# Mutating a helical minibinder against a bacterial CoA-binding protein

An arginine stands out from a loop of the target, a bacterial CoA-binding domain-containing protein, placing a positive charge beside a stretch of tyrosines, prolines and small nonpolar side chains. A 65-residue minibinder is modelled against this site. Nothing here is measured at the bench: all structures and binding effects are computed predictions.

Target sequence: METVAVLGASPKRERYSHQAIMLLQKHGHRVIPVNPGHDMIDGIAVARSLSMISEAVDTVTVYVAPAHLDSQLGALKTLQPRRVIFNPGAEHPEAMRALAAQGIAVEAACTLVMLRTGQYDQD

Starting binder sequence: METLRDVHKKAYAKALAVMAKKFPNLAKDPNYEDLRDEVISDLMKEFEKYRKKYLKELKKLLKKQ

The binder's second helix makes most of the starting contacts, with others from helix 1 and the connecting loop. Each round makes one mutation in the parent sequence, meaning the best binder design so far.

## Round 1: E33->D

E33->D is predicted to impair binding, and the parent sequence stays. Binder E33, early in helix 2, forms a salt bridge and a backbone hydrogen bond with target R15. Aspartate keeps the charge but is one methylene shorter, so reach may matter. The variant has no reliable pose in which to check this.

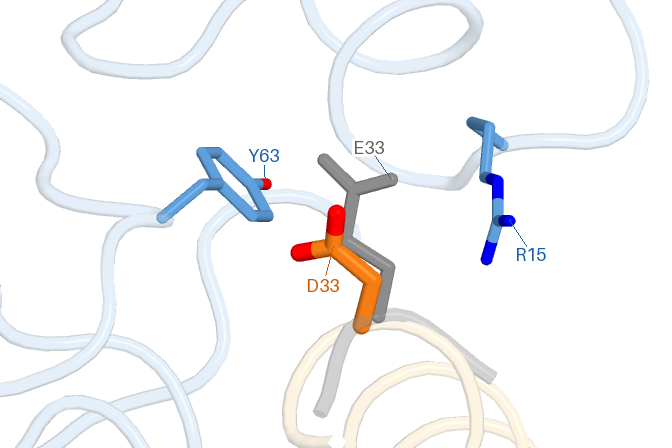
E33->D near target R15 and Y63, with the old side chain gray, the new one orange and target residues blue. Here and below, any dashes link polar atoms that lie close in one sampled model; the discussion ignores those that don't recur across predictions.

## Round 2: E33->L

With E33->L, the design scores far below the parent sequence and is set aside. Leucine cannot form glutamate's salt bridge to target R15, and the binder's placement becomes uncertain. Together with the aspartate result, this suggests that both charge and length count here.

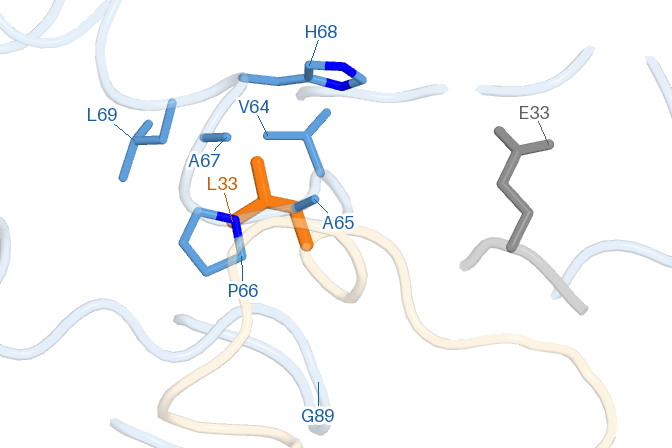
E33->L laid onto the parent's pose, with target residues including V64, A65, P66 and G89.

## Round 3: D37->I

The D37->I variant is expected to be a much weaker binder and is dropped. In helix 2, binder D37 rests against target R15 and Y16, pairs with the arginine's charge and hydrogen bonds to the tyrosine's backbone. Isoleucine can supply neither polar interaction, which may be why no dependable complex emerges.

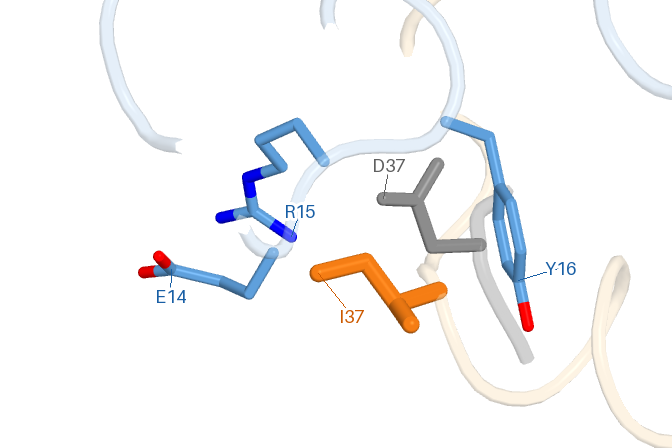
D37->I superimposed on the parent's pose, beside target E14, R15 and Y16.

## Round 4: D37->Y

D37->Y also scores far below the parent sequence, which is retained. Tyrosine can hydrogen bond, but it is neutral and much bulkier than aspartate. Its contacts cannot be assigned with confidence; plausibly it takes a compact carboxylate to engage target R15 and the Y16 backbone together.

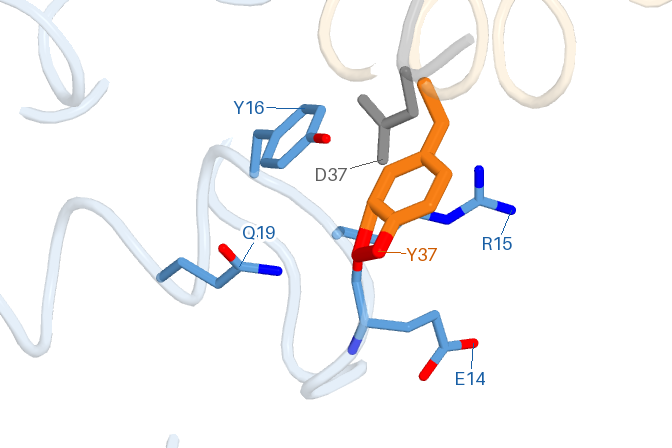
D37->Y with target E14, R15, Y16 and Q19.

## Round 5: I40->V

I40->V is expected to give a weaker binder and is not kept. Binder I40 sits midway along helix 2, nestled against target Y16, Y63 and P88. Valine is similarly branched but one carbon smaller, so it may underfill that space, though the modelled pose is too uncertain to show it.

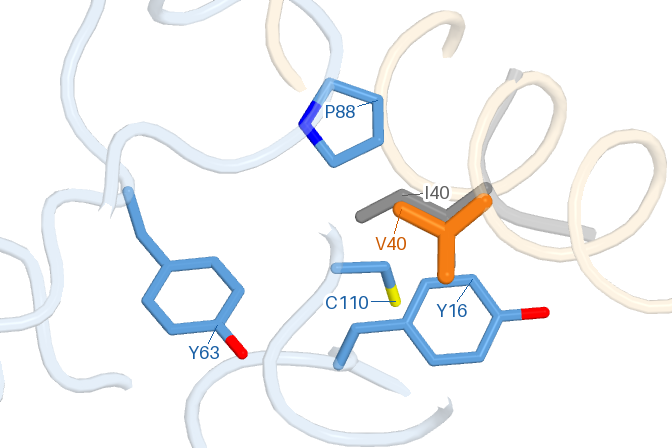
I40->V among target Y16, Y63, P88 and C110.

## Round 6: I40->E

The mutation I40->E is predicted to impair binding, so isoleucine stays. Glutamate brings a charge to a position that lay against target Y16, Y63 and P88, and no convincing arrangement results. The likely cost is burying a carboxylate, which nearby target R15 apparently does not offset.

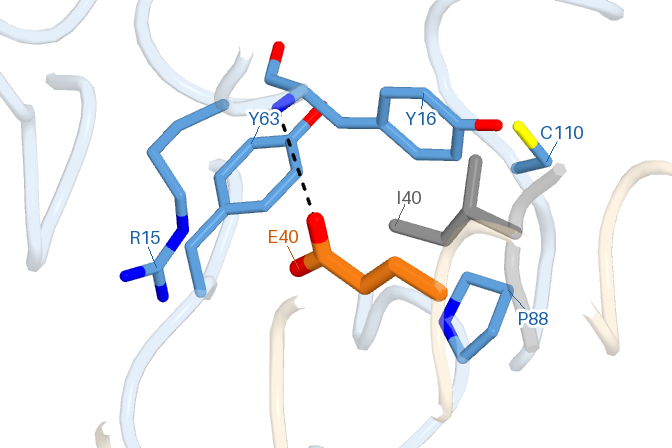
I40->E with target R15, Y16, Y63, P88 and C110.

## Round 7: I40->N

I40->N scores below the parent sequence and is discarded. Asparagine offers a neutral, polar amide in place of the hydrocarbon that met the target's tyrosine and proline rings, and the pose is again unresolved. The substitutions at this position point to a need for both nonpolar character and sufficient volume.

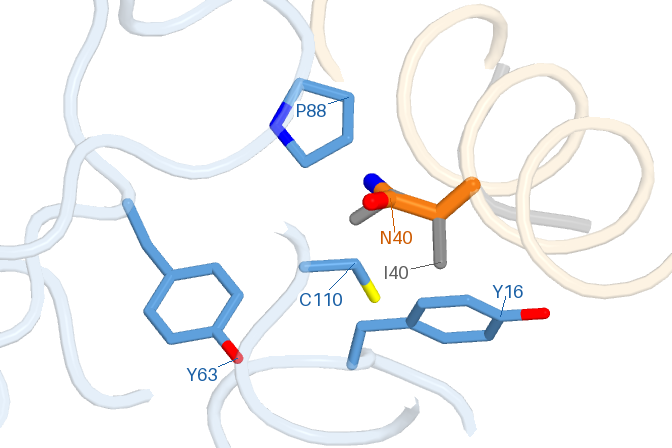
I40->N beside target Y16, Y63, P88 and C110.

## Round 8: R36->K

R36->K is predicted to impair binding severely, leaving the parent sequence unchanged. Binder R36, in helix 2, lies against target Y63 and hydrogen bonds to its backbone, despite the like charge of target R15 close by. Lysine keeps that charge without the flat guanidinium group and yields no trustworthy pose. Arginine's shape and hydrogen bonding therefore seem to be what this position uses.

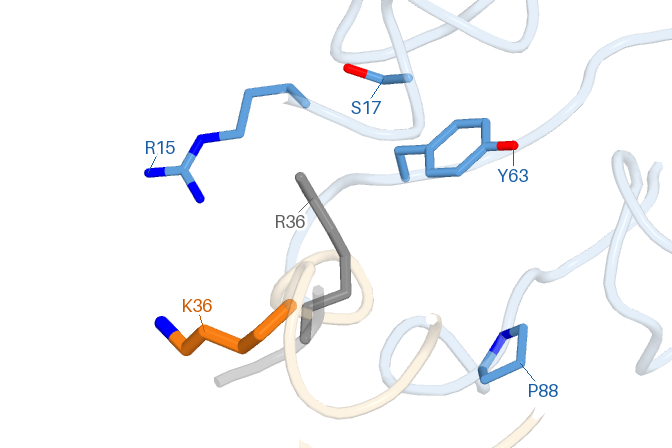
R36->K laid onto the parent's pose, with target R15, S17, Y63 and P88.

## Round 9: L43->F

The L43->F variant is expected to be a much stronger binder and becomes the parent sequence. Leucine at this helix 2 position meets only target C110, whereas phenylalanine spans P88, C110 and V113. The broader ring probably covers this nonpolar patch more completely.

The surroundings adjust too. Binder L16 now meets target P88 and A108, and binder R36 reaches target G89. Binder Y12 gives up its packing and backbone hydrogen bond at target C110, and binder Y32 no longer rests on target G89.

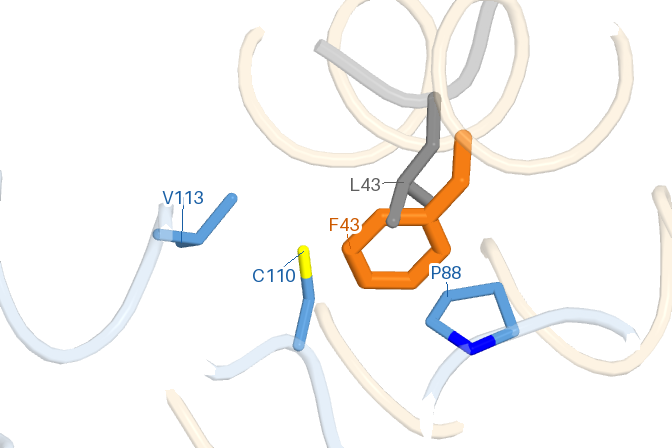
L43->F with target P88, C110 and V113.

## Round 10: S41->V

S41->V scores far below the new parent sequence and is rejected. Binder S41 lies against target Y16, while the valine variant cannot be placed reliably. Valine branches right beside the backbone, which may crowd the tyrosine or strain helix 2.

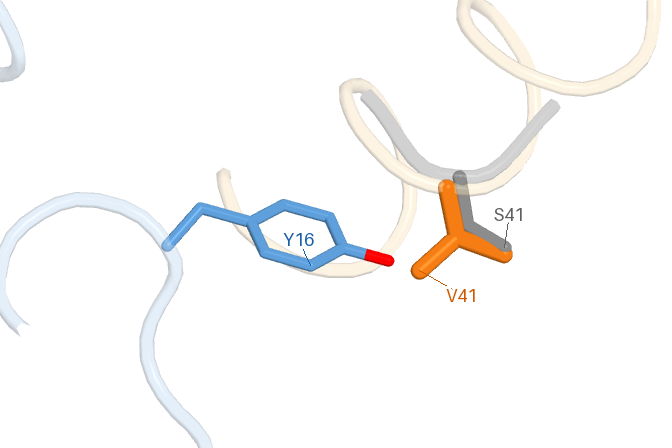
S41->V next to target Y16.

## Round 11: A27->G

A27->G is predicted to impair binding, so alanine remains. From the binder's loop, A27 presses against target P66; glycine only grazes A65 and P66. Binder L16 also loses its contact with target P88. Removing the methyl probably sacrifices a small packing surface and loosens the loop.

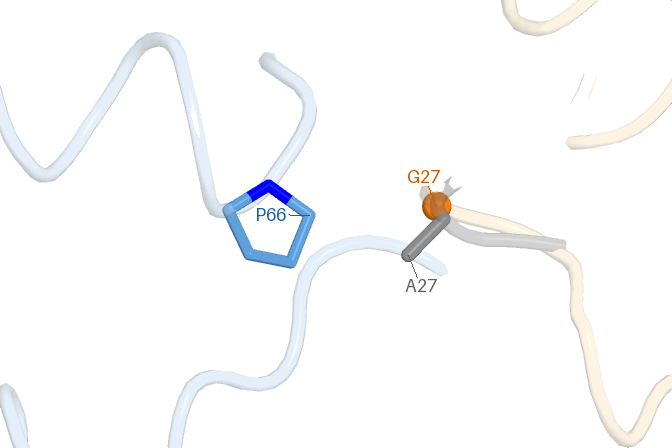
A27->G beside target P66.

## Round 12: F43->Y

With F43->Y, the design scores about level with the parent sequence, which keeps phenylalanine. Tyrosine covers the same target residues, P88, C110 and V113, although binder D37 stops packing against target R15. The ring appears to do the work, with no evident benefit from the hydroxyl.

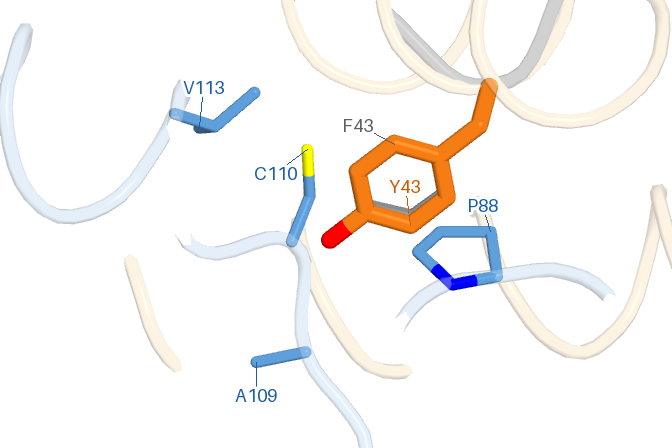
F43->Y with target P88, A109, C110 and V113.

## Round 13: F43->W

The F43->W variant is expected to be a weaker binder and is not carried forward. Tryptophan still meets target P88, C110 and V113. Binder H8 and M44 gain contact with target T117 and V113, respectively, while binder L16 loses target A108. These contacts do not clearly explain the decline; the indole may be too large for an easy fit.

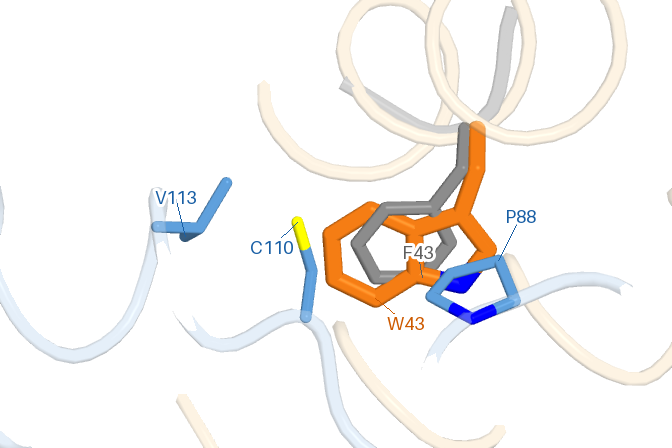
F43->W against target P88, C110 and V113.

## Round 14: E38->Q

E38->Q is predicted to improve binding and joins L43->F in the parent sequence. Neither side chain at this helix 2 position touches the target consistently, and binder F43 loses its contact with target V113, so the contacts do not account for the gain. Removing a negative charge near binder D34 and D37 might ease repulsion within the helix.

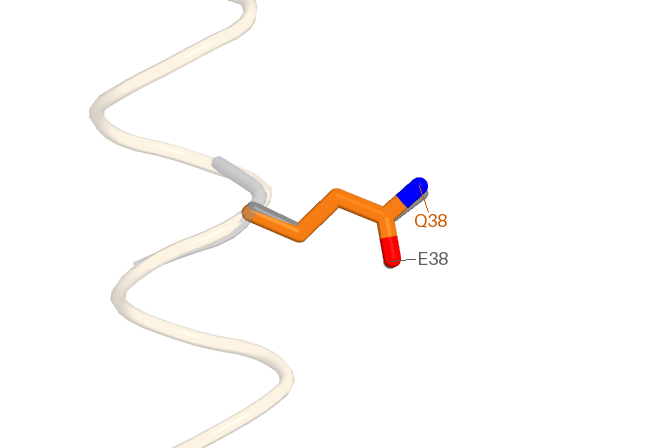
E38->Q, with no target residue close enough to be drawn.

## Round 15: Y12->N

Y12->N scores above the parent sequence and is adopted. In helix 1, binder Y12 lies against target A109 and V113 and hydrogen bonds to Q119. Asparagine keeps the A109 contact and instead hydrogen bonds to the backbone of target A108.

Binder F43 regains target V113, while binder Y32 loses a hydrogen bond to the backbone of target A65 and binder D37 loses its packing against target R15. The shorter side chain may suit the edge of the target's strand and leave more room for the phenylalanine.

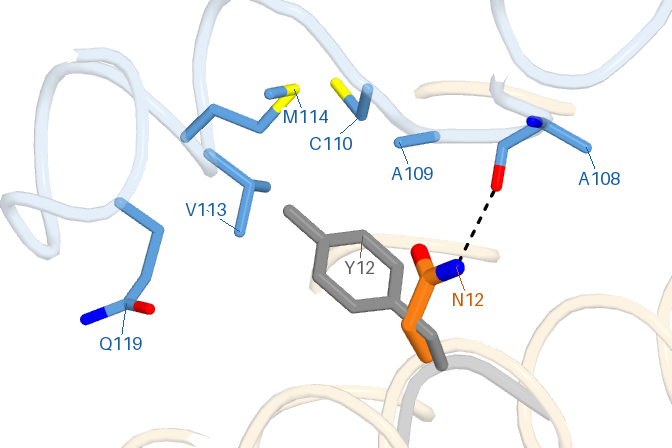
Y12->N with target residues including A108, A109, V113 and Q119.

## Round 16: S41->M

S41->M leaves predicted binding essentially unchanged, and serine is retained. Methionine lies against target Y16 just as serine does. Since this larger residue is tolerated, valine's problem is more likely branching than size, although the two mutations are made in different parent sequences.

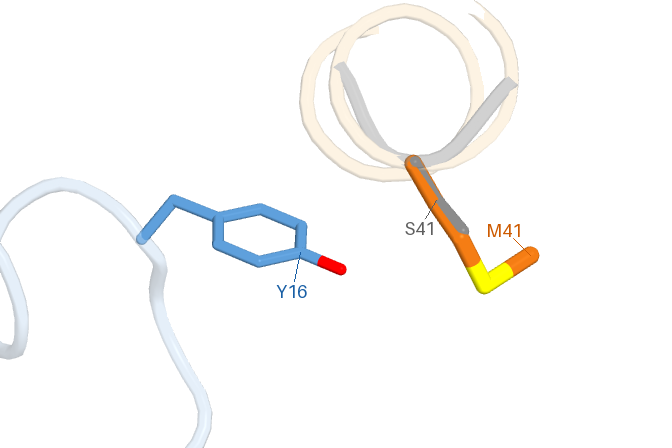
S41->M next to target Y16.

## Round 17: D37->S

D37->S is expected to give a weaker binder, so aspartate stays. Serine still touches target Y16 but loses the hydrogen bond to its backbone, and the salt bridge with target R15 gives way to a hydrogen bond. Binder E33 also loses its salt bridge to that arginine, which no longer sits close to binder R36. A small polar residue seems to preserve the pose while only partly replacing the carboxylate.

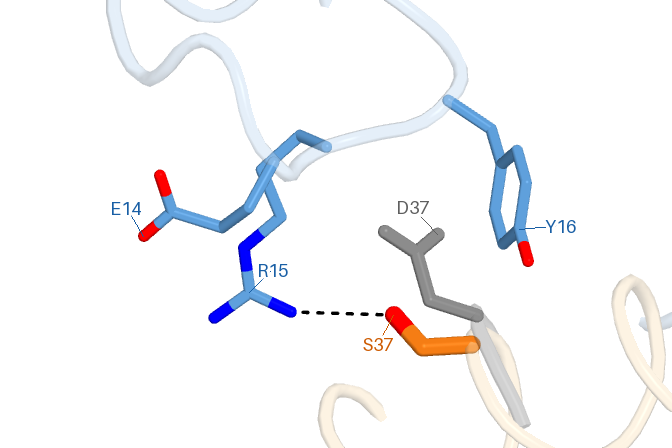
D37->S with target E14, R15 and Y16.

## The final design

The best design overall carries L43->F, E38->Q and Y12->N. It scores far above the start, and its interface is predicted with confidence.

Final binder sequence: METLRDVHKKANAKALAVMAKKFPNLAKDPNYEDLRDQVISDFMKEFEKYRKKYLKELKKLLKKQ

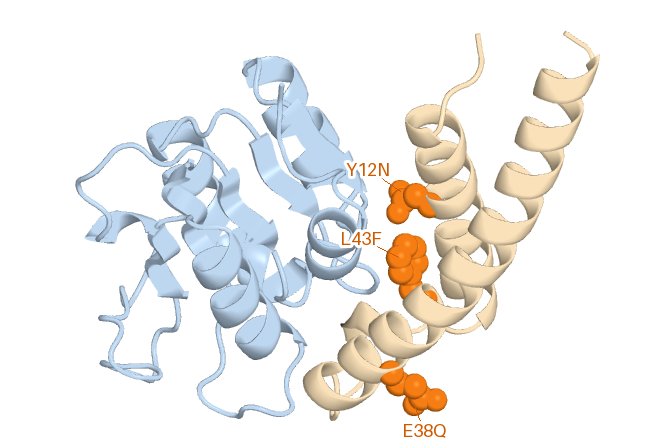
The whole final complex, with the target pale blue, the binder pale orange and side chains that differ from the start as orange spheres.

## What this target wants from a binder

Around target R15, the predictions favor acidic side chains: glutamate at binder position 33 and aspartate at 37, where it also reaches the backbone of target Y16. Binder D34 adds a salt bridge, though it is not varied here. At binder position 36, arginine is strongly preferred to lysine against target Y63.

Across the nonpolar surface, they favor isoleucine at binder position 40, among target Y16, Y63 and P88, and phenylalanine or tyrosine at 43, over target P88, C110 and V113. Toward the edges, they prefer alanine at binder position 27 against target P66, asparagine at 12 beside the backbone of target A108, and glutamine over glutamate at the noncontacting position 38. Serine and methionine are both tolerated at 41.

The binder changes predicted to impair binding are shortening E33 or making it nonpolar, removing the carboxylate at 37, using a smaller or polar residue at 40, and placing lysine at 36, valine at 41 or glycine at 27. At position 43, leucine appears too small and tryptophan too large.